# Side-chain replacements in a nanobody against a Ramlibacter Hpt domain

A histidine, able both to form hydrogen bonds and to lie against nonpolar side chains, sits among the leucines of a helical surface on the target, an Hpt domain-containing protein from Ramlibacter. The binder is a nanobody (VHH) of 119 residues. All structures and outcomes here come from computation, and no affinity has been measured.

Target sequence: MTQLPPVVPGLDIERGLRQCGGRTPLYQALLRLYLQHSGGFGAELRGALARGDRAAAARMAHTLKGSSAQVGATRIEQLAAELESALRGQARVDDTLAQLAQLEPALSALLAALAPHLAPD

Starting nanobody: QVQLVESGGGLVQAGGSLRLSCAASGSISDILVMGWYRQAPGKQRELVATIELLFEDKYADSVKGRFTISRDNAKNTVYLQMNSLKPEDTAVYYCRHKIVDDDPVKDYWGQGTQVTVSS

A model of the two together, with the target as the first chain:
């Protein structure tokens, strides 16, 4: 059974674990789901924007915001919240793509930091 | 430990509707994934729809717009509302739950319920 180190850059483990009632197996399972589902966010969002589906893009940003909050990925949560707000508002596509360009490297770095410490389901 | 019981299957004419239920009983901890799979004779079991904690529901392309997955947390029950049924939907439908307890995550499957759609 793989155990998380005390520090993972970009992840507030104490907050994430507390939100799971201190239940380490649950927290680790949520982190595995996060790792499994979040890596494709950038490609999926660009696809939604390319077809003009801002509502789908906003839902994707909303989901990333909520899942990031739950696991303690506070920077990703913040960036996803800003992106969701822009998508639900009147922001230009170019501006939302610039926001995505900030989010993608942060998300990629977090997922890369997590992957070595999590065994597959 | 945990048992899954499917119900709601049966014979229905094309264009009709059915609602499948999957009730979970026993020592139930945190449910990470709930889902429906189906297997037609001679074919591999395929995903129909899932609810995953933290993420949006997922559907197979062949059922999008026709089927809806939902849950009742108080009853530990997952549902599949199947509308506009086609003969191609004929299969045994299986409920799956992935559950977190004190040990590693465990998969539980129901015994299946037959759905038959006549033309």
């Amino acid at each position: 059974m793989t155990q998380l180190p005390p520090v993972v850059p970009g992840l507030d483990i104490e907050r994430g674990l507390r939100q799971c009632g201190g239940r380490t197996p649950l927290y680790q399972a949520l982190l595995r789901l996060y790792l499994q589902h979040s890596g494709g966010f950038g490609a999926e969002l660009r696809g939604a924007l390319a077809r003009g589906d801002r509502a789908a893009a906003a839902r994707m940003a909303h989901t990333l915001k909520g899942s990031s909050a739950q696991v303690g990925a506070t920077r990703i949560e913040q960036l996803a919240a800003e992106l969701e707000s822009a998508l639900r508002g009147q922001a230009r596509v170019d501006d939302t793509l610039a926001q995505l360009a900030q989010l993608e490297p942060a998300l990629s770095a977090l997922l890369a930091a997590l992957a070595p410490h999590l065994a597959p389901d | 430990q945990v048992q899954l019981v499917e119900s709601g299957g049966g014979l229905v004419q094309a264009g009709g509707s059915l609602r499948l239920s999957c009730a979970a009983s026993g020592s139930i901890s945190d449910i990470l994934v709930m889902g429906w799979y189906r297997q037609a004779p001679g074919k591999q079991r395929e995903l129909v729809a899932t609810i995953e904690l933290l993420f949006e529901d997922k559907y197979a392309d062949s059922v999008k717009g026709r089927f809806t997955i939902s849950r009742d947390n108080a009853k530990n029950t997952v549902y599949l509302q199947m509308n506009s049924l086609k003969p191609e939907d004929t299969a045994v439908y299986y409920c799956r739950h992935k559950i977190v307890d004190d040990d590693p995550v465990k998969d539980y499957w129901g015994q299946g319920t037959q759905v038959t759609v006549s033309s």

Numbering runs sequentially along each chain and follows no antibody scheme. Target residues are identified as such, and all others belong to the nanobody.

In the starting model, CDR2 lies across the helical surface. Glu52 hydrogen-bonds to target His37, while Leu53, Leu54 and Phe55 together cover target Leu30, Leu33, Tyr34, His37, Ser67 and Gln70. Leu32 in CDR1 and Val100 in CDR3 add nonpolar contacts. Salt bridges join Asp30 to target Arg23 and Lys98 to target Asp121. Each mutant is compared with the parent sequence, the best design up to that point.

## Leu54Thr + Lys98Gly

Predicted binding is much weaker with Leu54Thr + Lys98Gly, and the model cannot place the nanobody reliably. In the parent, Leu54 rests against target Leu30, Ser67 and Gln70, and Lys98 pairs with target Asp121. Threonine is shorter and more polar than leucine, and glycine cannot form a salt bridge, so either replacement could be responsible.

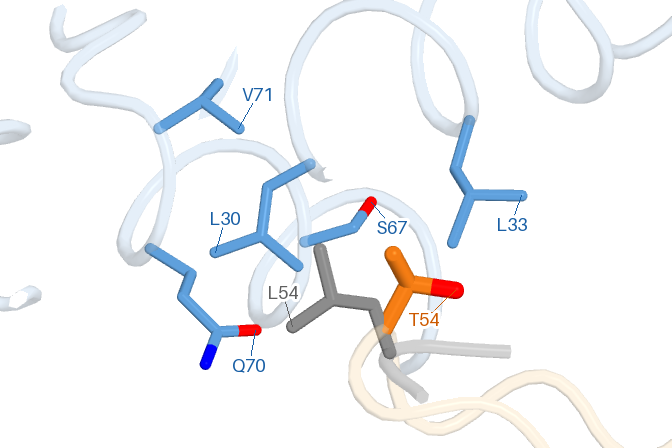
Leu54Thr beside target Leu30, Leu33, Ser67, Gln70 and Val71, with the old side chain gray, the new one orange and target residues blue. Each close-up shows one of several predicted models, with close polar atoms joined by dashes; some don't hold up in repeat predictions, and the text doesn't count them.

## Ile99Leu

Ile99Leu is predicted to destabilize the complex severely, leaving no dependable binding orientation. Ile99 makes no consistent contact with the target, so contacts do not explain the result. Its branched side chain may help shape CDR3 between Lys98 and Val100.

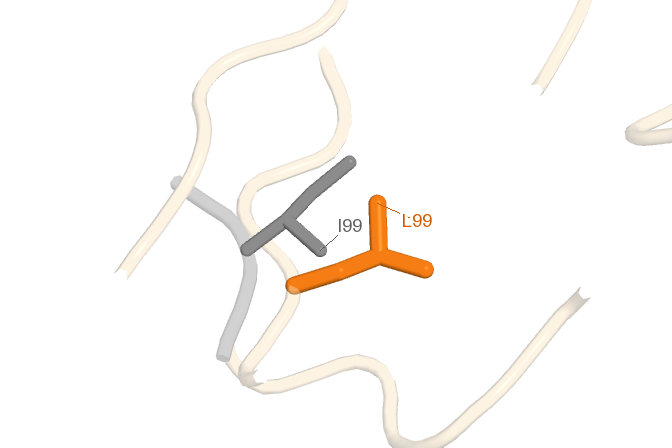
Ile99Leu, with no target residue near enough to be drawn.

## Glu52Ile + Val105Thr

Glu52Ile + Val105Thr makes predicted binding stronger, and this mutant becomes the parent sequence. Ile52 lies against target His37, exchanging the glutamate's hydrogen bond for a nonpolar contact. In CDR3, Val105 only grazes target Ala29, whereas Thr105 hydrogen-bonds to target Asp121. Glu56 also comes into contact with target Thr63. Covering the histidine ring and adding a hydroxyl near the aspartate are both plausible benefits, but their contributions are not separated.

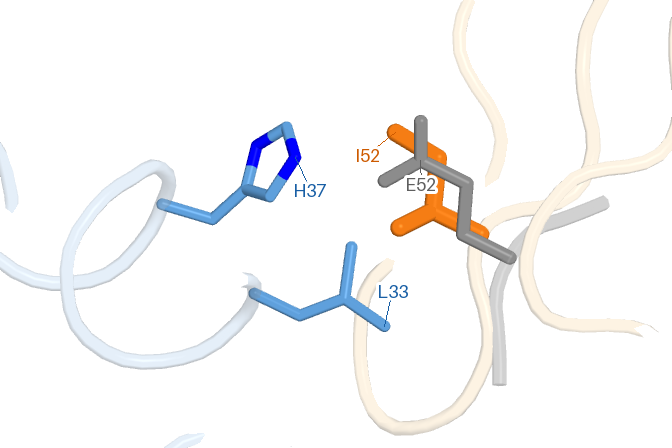
Glu52Ile beside target Leu33 and His37.

## Asp30Trp + Phe55Met + Val100Phe

The Asp30Trp + Phe55Met + Val100Phe mutant is far less likely to bind, by the model. Trp30 still touches target Leu26 but gives up the salt bridge to target Arg23. Met55 keeps target Tyr34, His37 and Ser67 while losing target Leu33. Phe100 retains target Pro25 and Leu26 and adds target Arg23. Leu32 also loses target Ala29, and Leu54 loses target Leu30, suggesting that the combination unsettles the fit more widely.

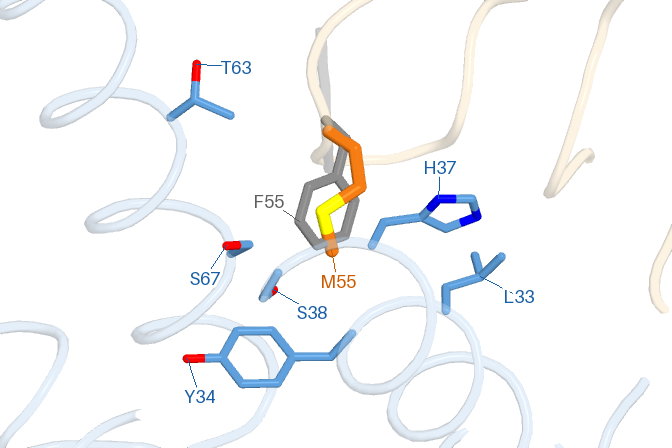
Phe55Met among target Leu33, Tyr34, His37, Ser38, Thr63 and Ser67.

## Ile52Asn + Thr105Asn

With Ile52Asn + Thr105Asn, predicted binding is much weaker and the nanobody's placement becomes uncertain. The replacements affect the nonpolar contact with target His37 and the hydrogen bond to target Asp121. Asparagine could in principle hydrogen-bond to either, but its amide may lack the right reach or geometry at one or both positions.

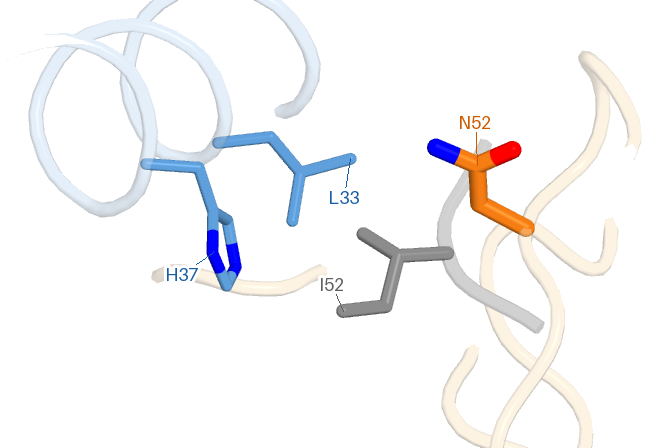
Ile52Asn laid onto the earlier design's pose, beside target Leu33 and His37.

## Leu32Gln + Asp101Asn + Thr105Val

Leu32Gln + Asp101Asn + Thr105Val is predicted to destabilize the complex greatly, and no convincing arrangement of the two proteins emerges. In the parent, Leu32 covers target Ala29 and Leu33, Asp101 only brushes target Pro25, and Thr105 bonds to target Asp121. Valine at 105 merely restores the starting residue, so a polar glutamine facing a nonpolar patch is a reasonable, though unproven, suspect.

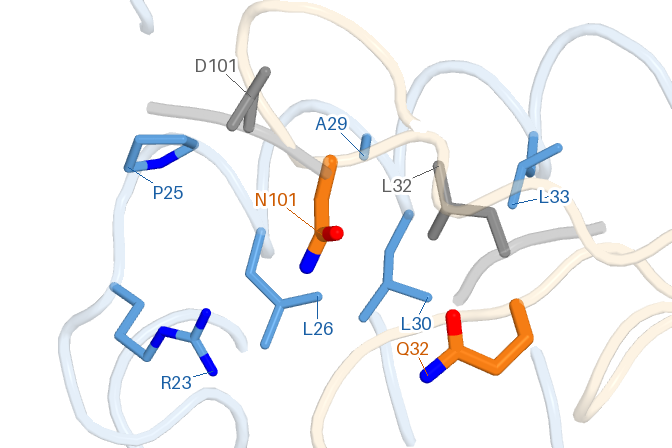
Leu32Gln + Asp101Asn near target Arg23, Pro25, Leu26, Ala29, Leu30 and Leu33.

## Leu32Tyr

Leu32Tyr alone leaves the nanobody far less likely to bind, by the model, which finds no trustworthy position for it. The space that leucine occupies against target Ala29 and Leu33 probably cannot accept a rigid ring with a polar tip.

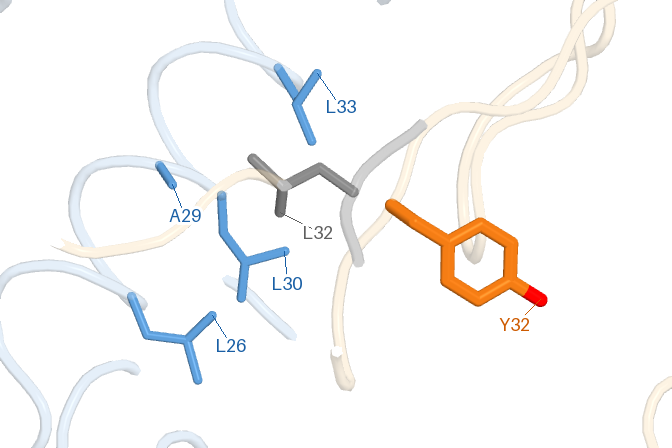
Leu32Tyr facing target Leu26, Ala29, Leu30 and Leu33.

## Asp102Thr

Predicted binding is essentially unchanged by Asp102Thr, and the parent sequence is retained. Both side chains make only glancing contact with target Pro25, so the charge at this CDR3 position appears to matter little.

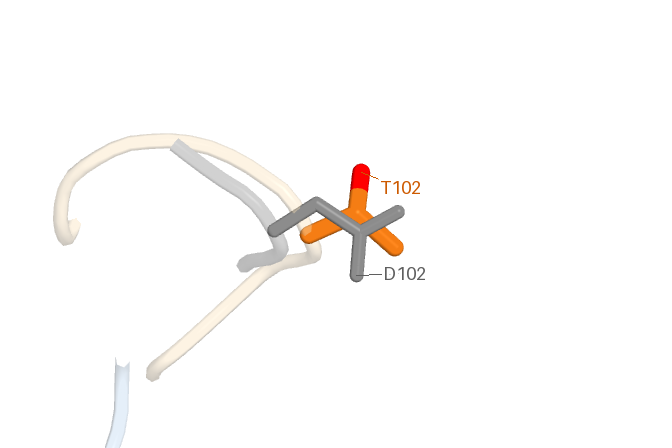
Asp102Thr, with no target residue within drawing range.

## Ser29Arg + Met34Val + Asp107Val

Ser29Arg + Met34Val + Asp107Val is predicted to stabilize the complex, and all three replacements enter the parent sequence. Ser29 only skims target Arg23, and Arg29 brings a like charge close to it, which is ordinarily unfavorable. Positions 34 and 107 have no consistent target contact before or after. Glu56 gains a hydrogen bond to target Thr63, perhaps through a small shift in the loops, but the contacts do not reveal which replacement helps.

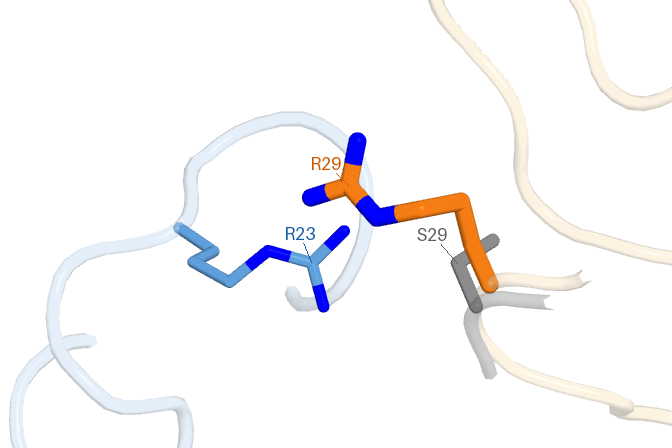
Ser29Arg next to target Arg23.

## Phe55Asp + Pro104Ser

Phe55Asp + Pro104Ser makes predicted binding much weaker. In this parent, Phe55 spans target Leu33, Tyr34, His37, Thr63 and Ser67. Asp55 touches only target His37, to which it hydrogen-bonds. The bonds from Glu56 to target Thr63 and from Thr105 to target Asp121 also disappear. Position 104 stays off the target, so the missing ring is the likelier cause, although removing a proline could loosen CDR3.

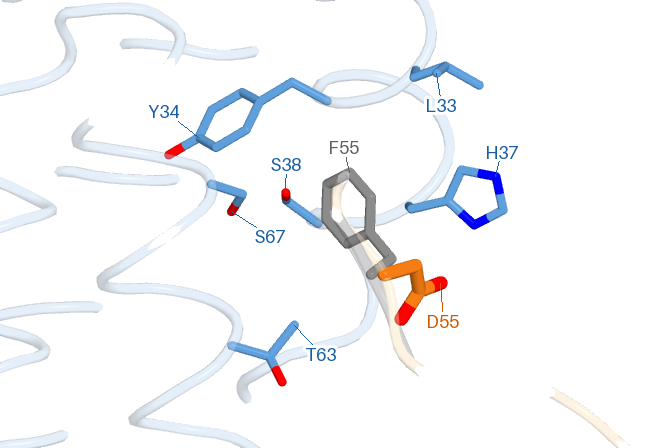
Phe55Asp among target Leu33, Tyr34, His37, Ser38, Thr63 and Ser67.

## Asp30Glu + Phe55Tyr + Pro104Leu

The Asp30Glu + Phe55Tyr + Pro104Leu mutant is less likely to bind, by the model. Glu30 preserves the salt bridge to target Arg23 and the contact with target Leu26, and position 104 remains clear of the target. Tyr55 keeps target Leu33, His37 and Ser67 but loses target Tyr34 and Thr63, possibly because its hydroxyl shifts the ring. Glu56 also separates from target Thr63. New close contacts, Ile52 with target Leu33 and Thr105 with target Asp121, do not compensate.

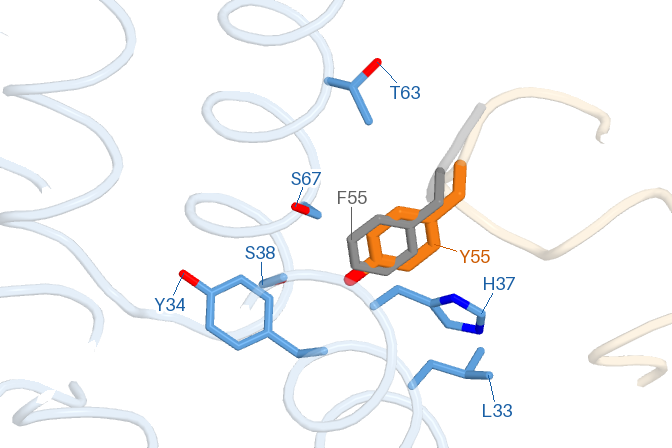
Phe55Tyr among target Leu33, Tyr34, His37, Ser38, Thr63 and Ser67.

## Ile52Ala

Ile52Ala is predicted to destabilize the complex. Isoleucine sits firmly against target His37, whereas alanine scarcely reaches target Leu33 or His37. The hydrogen bond between Thr105 and target Asp121 is lost too. This single replacement suggests that position 52 needs enough bulk to cover the histidine.

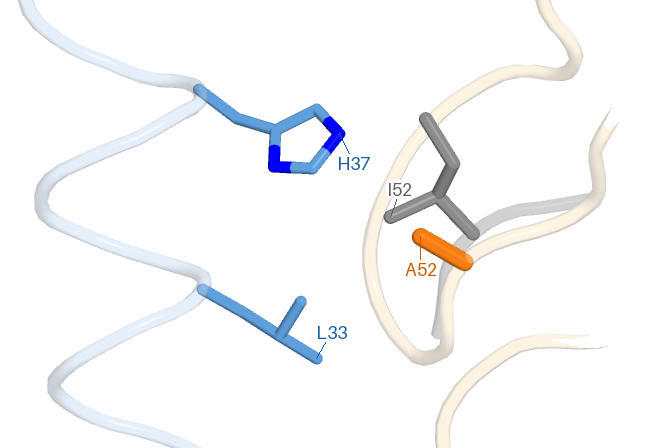
Ile52Ala beside target Leu33 and His37.

## Phe55Val + Asp103Tyr

Predicted binding is far weaker for Phe55Val + Asp103Tyr. Val55 retains only target His37 from the broad footprint of phenylalanine, suggesting that nonpolar character without reach is insufficient. Asp103 lies against target Met1, while Tyr103 merely grazes target Asp121. Glu56 trades its hydrogen bond to target Thr63 for a salt bridge with target Arg59, which does not rescue the mutant.

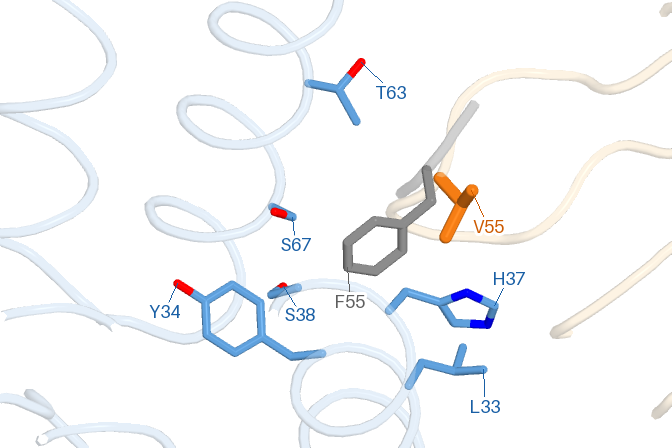
Phe55Val among target Leu33, Tyr34, His37, Ser38, Thr63 and Ser67.

## Arg29Ile + Asp103Leu

Arg29Ile + Asp103Leu is predicted to destabilize the complex markedly. Ile29 removes the like charge near target Arg23 and makes only faint contact there. Leu103 loses the contact with target Met1, and Glu56 loses its hydrogen bond to target Thr63. These modest changes do not readily explain so large an effect.

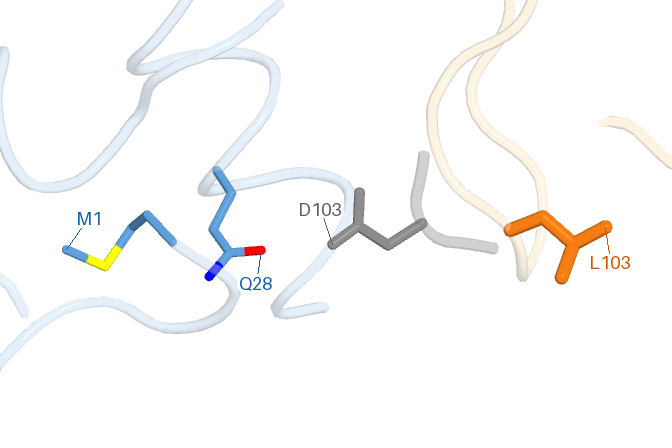
Asp103Leu near target Met1 and Gln28.

## Leu32Ala + Asp103Gly

With Leu32Ala + Asp103Gly, the nanobody is less likely to bind, by the model. Ala32 loses target Ala29 and hardly reaches target Leu33, probably leaving that patch underfilled. Gly103 gives up target Met1 and only brushes target Pro25. Ile52 gains contact with target Leu33 and Lys58 hydrogen-bonds to target His37, but these additions do not offset the losses.

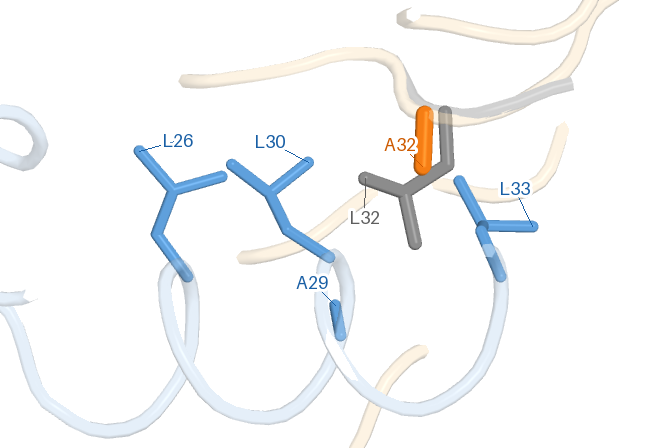
Leu32Ala facing target Leu26, Ala29, Leu30 and Leu33.

## Asp101Leu

Asp101Leu leaves predicted binding about the same and is not carried forward. A marginal contact with target Pro25 gives way to an equally marginal one with target Arg23. Lys58 again hydrogen-bonds to target His37, here without a net benefit.

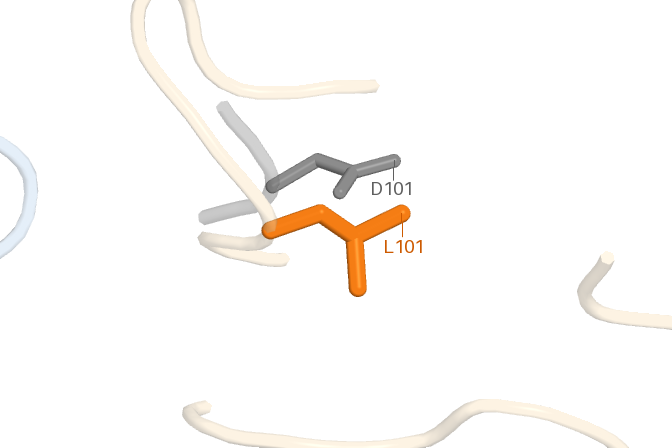
Asp101Leu, with no target residue close enough to appear.

## Leu54Phe

Predicted binding becomes much weaker with Leu54Phe. Phenylalanine touches the same target residues as leucine: Leu30, Ser67 and Gln70. Ile52 gains target Leu33, while Glu56 loses its hydrogen bond to target Thr63. The larger ring may displace CDR2, although the contacts alone do not account for the size of the drop.

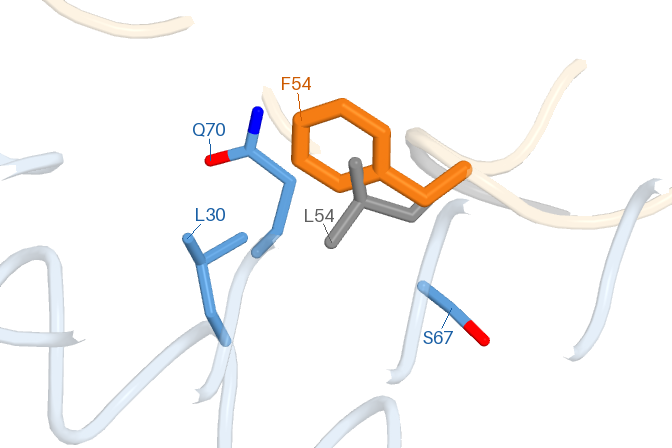
Leu54Phe against target Leu30, Ser67 and Gln70.

## Phe55Lys + Val100Glu

The Phe55Lys + Val100Glu mutant is far less likely to bind, by the model, and has no well-defined position on the target. Lysine replaces the ring spanning target Leu33, Tyr34, His37, Thr63 and Ser67, and glutamate replaces the valine against target Pro25 and Leu26. Burying a charge at either contact is probably costly.

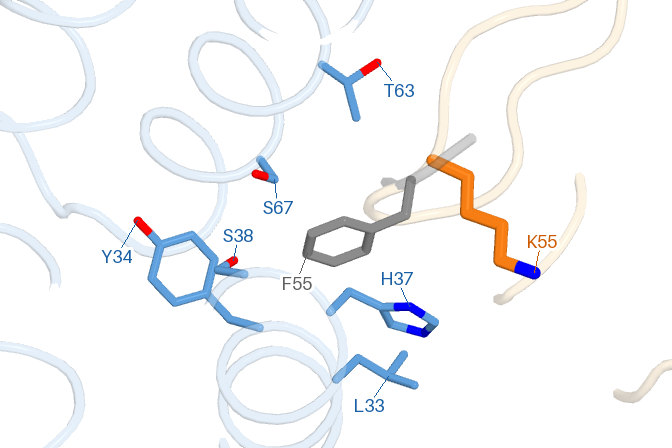
Phe55Lys among target Leu33, Tyr34, His37, Ser38, Thr63 and Ser67.

## Asp103Gly

On its own, Asp103Gly is predicted to stabilize the complex, and it joins the parent sequence. The aspartate's contact with target Met1 gives way to light contacts with target Met1 and Pro25. The backbone of Asp101 now hydrogen-bonds to target Arg23, and Lys58 bonds to target His37, while Thr105 loses its bond to target Asp121. Glycine may let CDR3 settle into a better conformation. The result also points to Leu32Ala as the harmful member of the earlier pair.

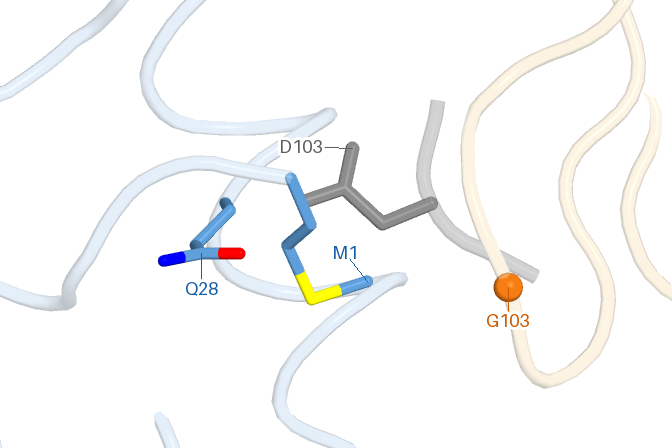
Asp103Gly near target Met1 and Gln28.

## The resulting design

The best design carries Ser29Arg + Met34Val + Glu52Ile + Asp103Gly + Val105Thr + Asp107Val. Its predicted binding is much stronger than that of the starting nanobody, and its interface is modelled with confidence.

Final nanobody: QVQLVESGGGLVQAGGSLRLSCAASGSIRDILVVGWYRQAPGKQRELVATIILLFEDKYADSVKGRFTISRDNAKNTVYLQMNSLKPEDTAVYYCRHKIVDDGPTKVYWGQGTQVTVSS

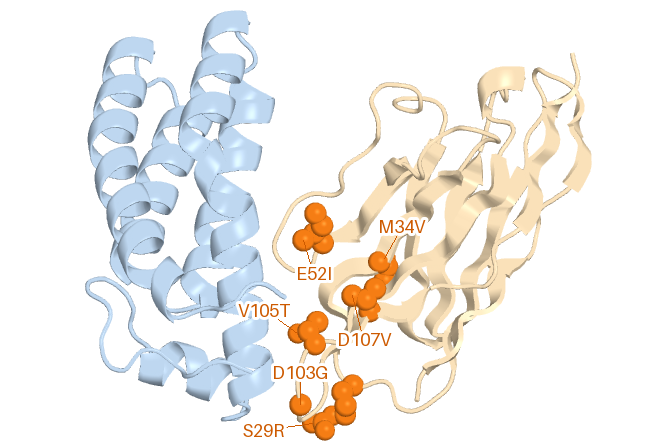
The whole final complex, with the target pale blue, the nanobody pale orange and side chains that differ from the start as orange spheres.

## What the predictions favor

The predictions favor closely fitted nonpolar side chains over the target's helical surface. Phe55 makes the broadest contact, and every mutant replacing it fares worse, although each carries other replacements too. Single replacements favor isoleucine over alanine at 52, against target His37, and leucine over phenylalanine at 54, against target Leu30, Ser67 and Gln70. Leucine at 32 suits target Ala29 and Leu33 better than tyrosine or alanine does. Leu53 and Val100 complete the nonpolar surface.

Around this core, the favored design keeps salt bridges from Asp30 to target Arg23 and from Lys98 to target Asp121, plus a hydrogen bond from Lys58 to target His37, though none is tested in isolation. Within CDR3, the predictions prefer isoleucine at 99 and glycine at 103, probably for loop shape, and tolerate the replacements tried singly at 101 and 102. They argue against enlarging, shrinking or adding charge to the nonpolar core, and against assuming that a residue without target contacts is free to change.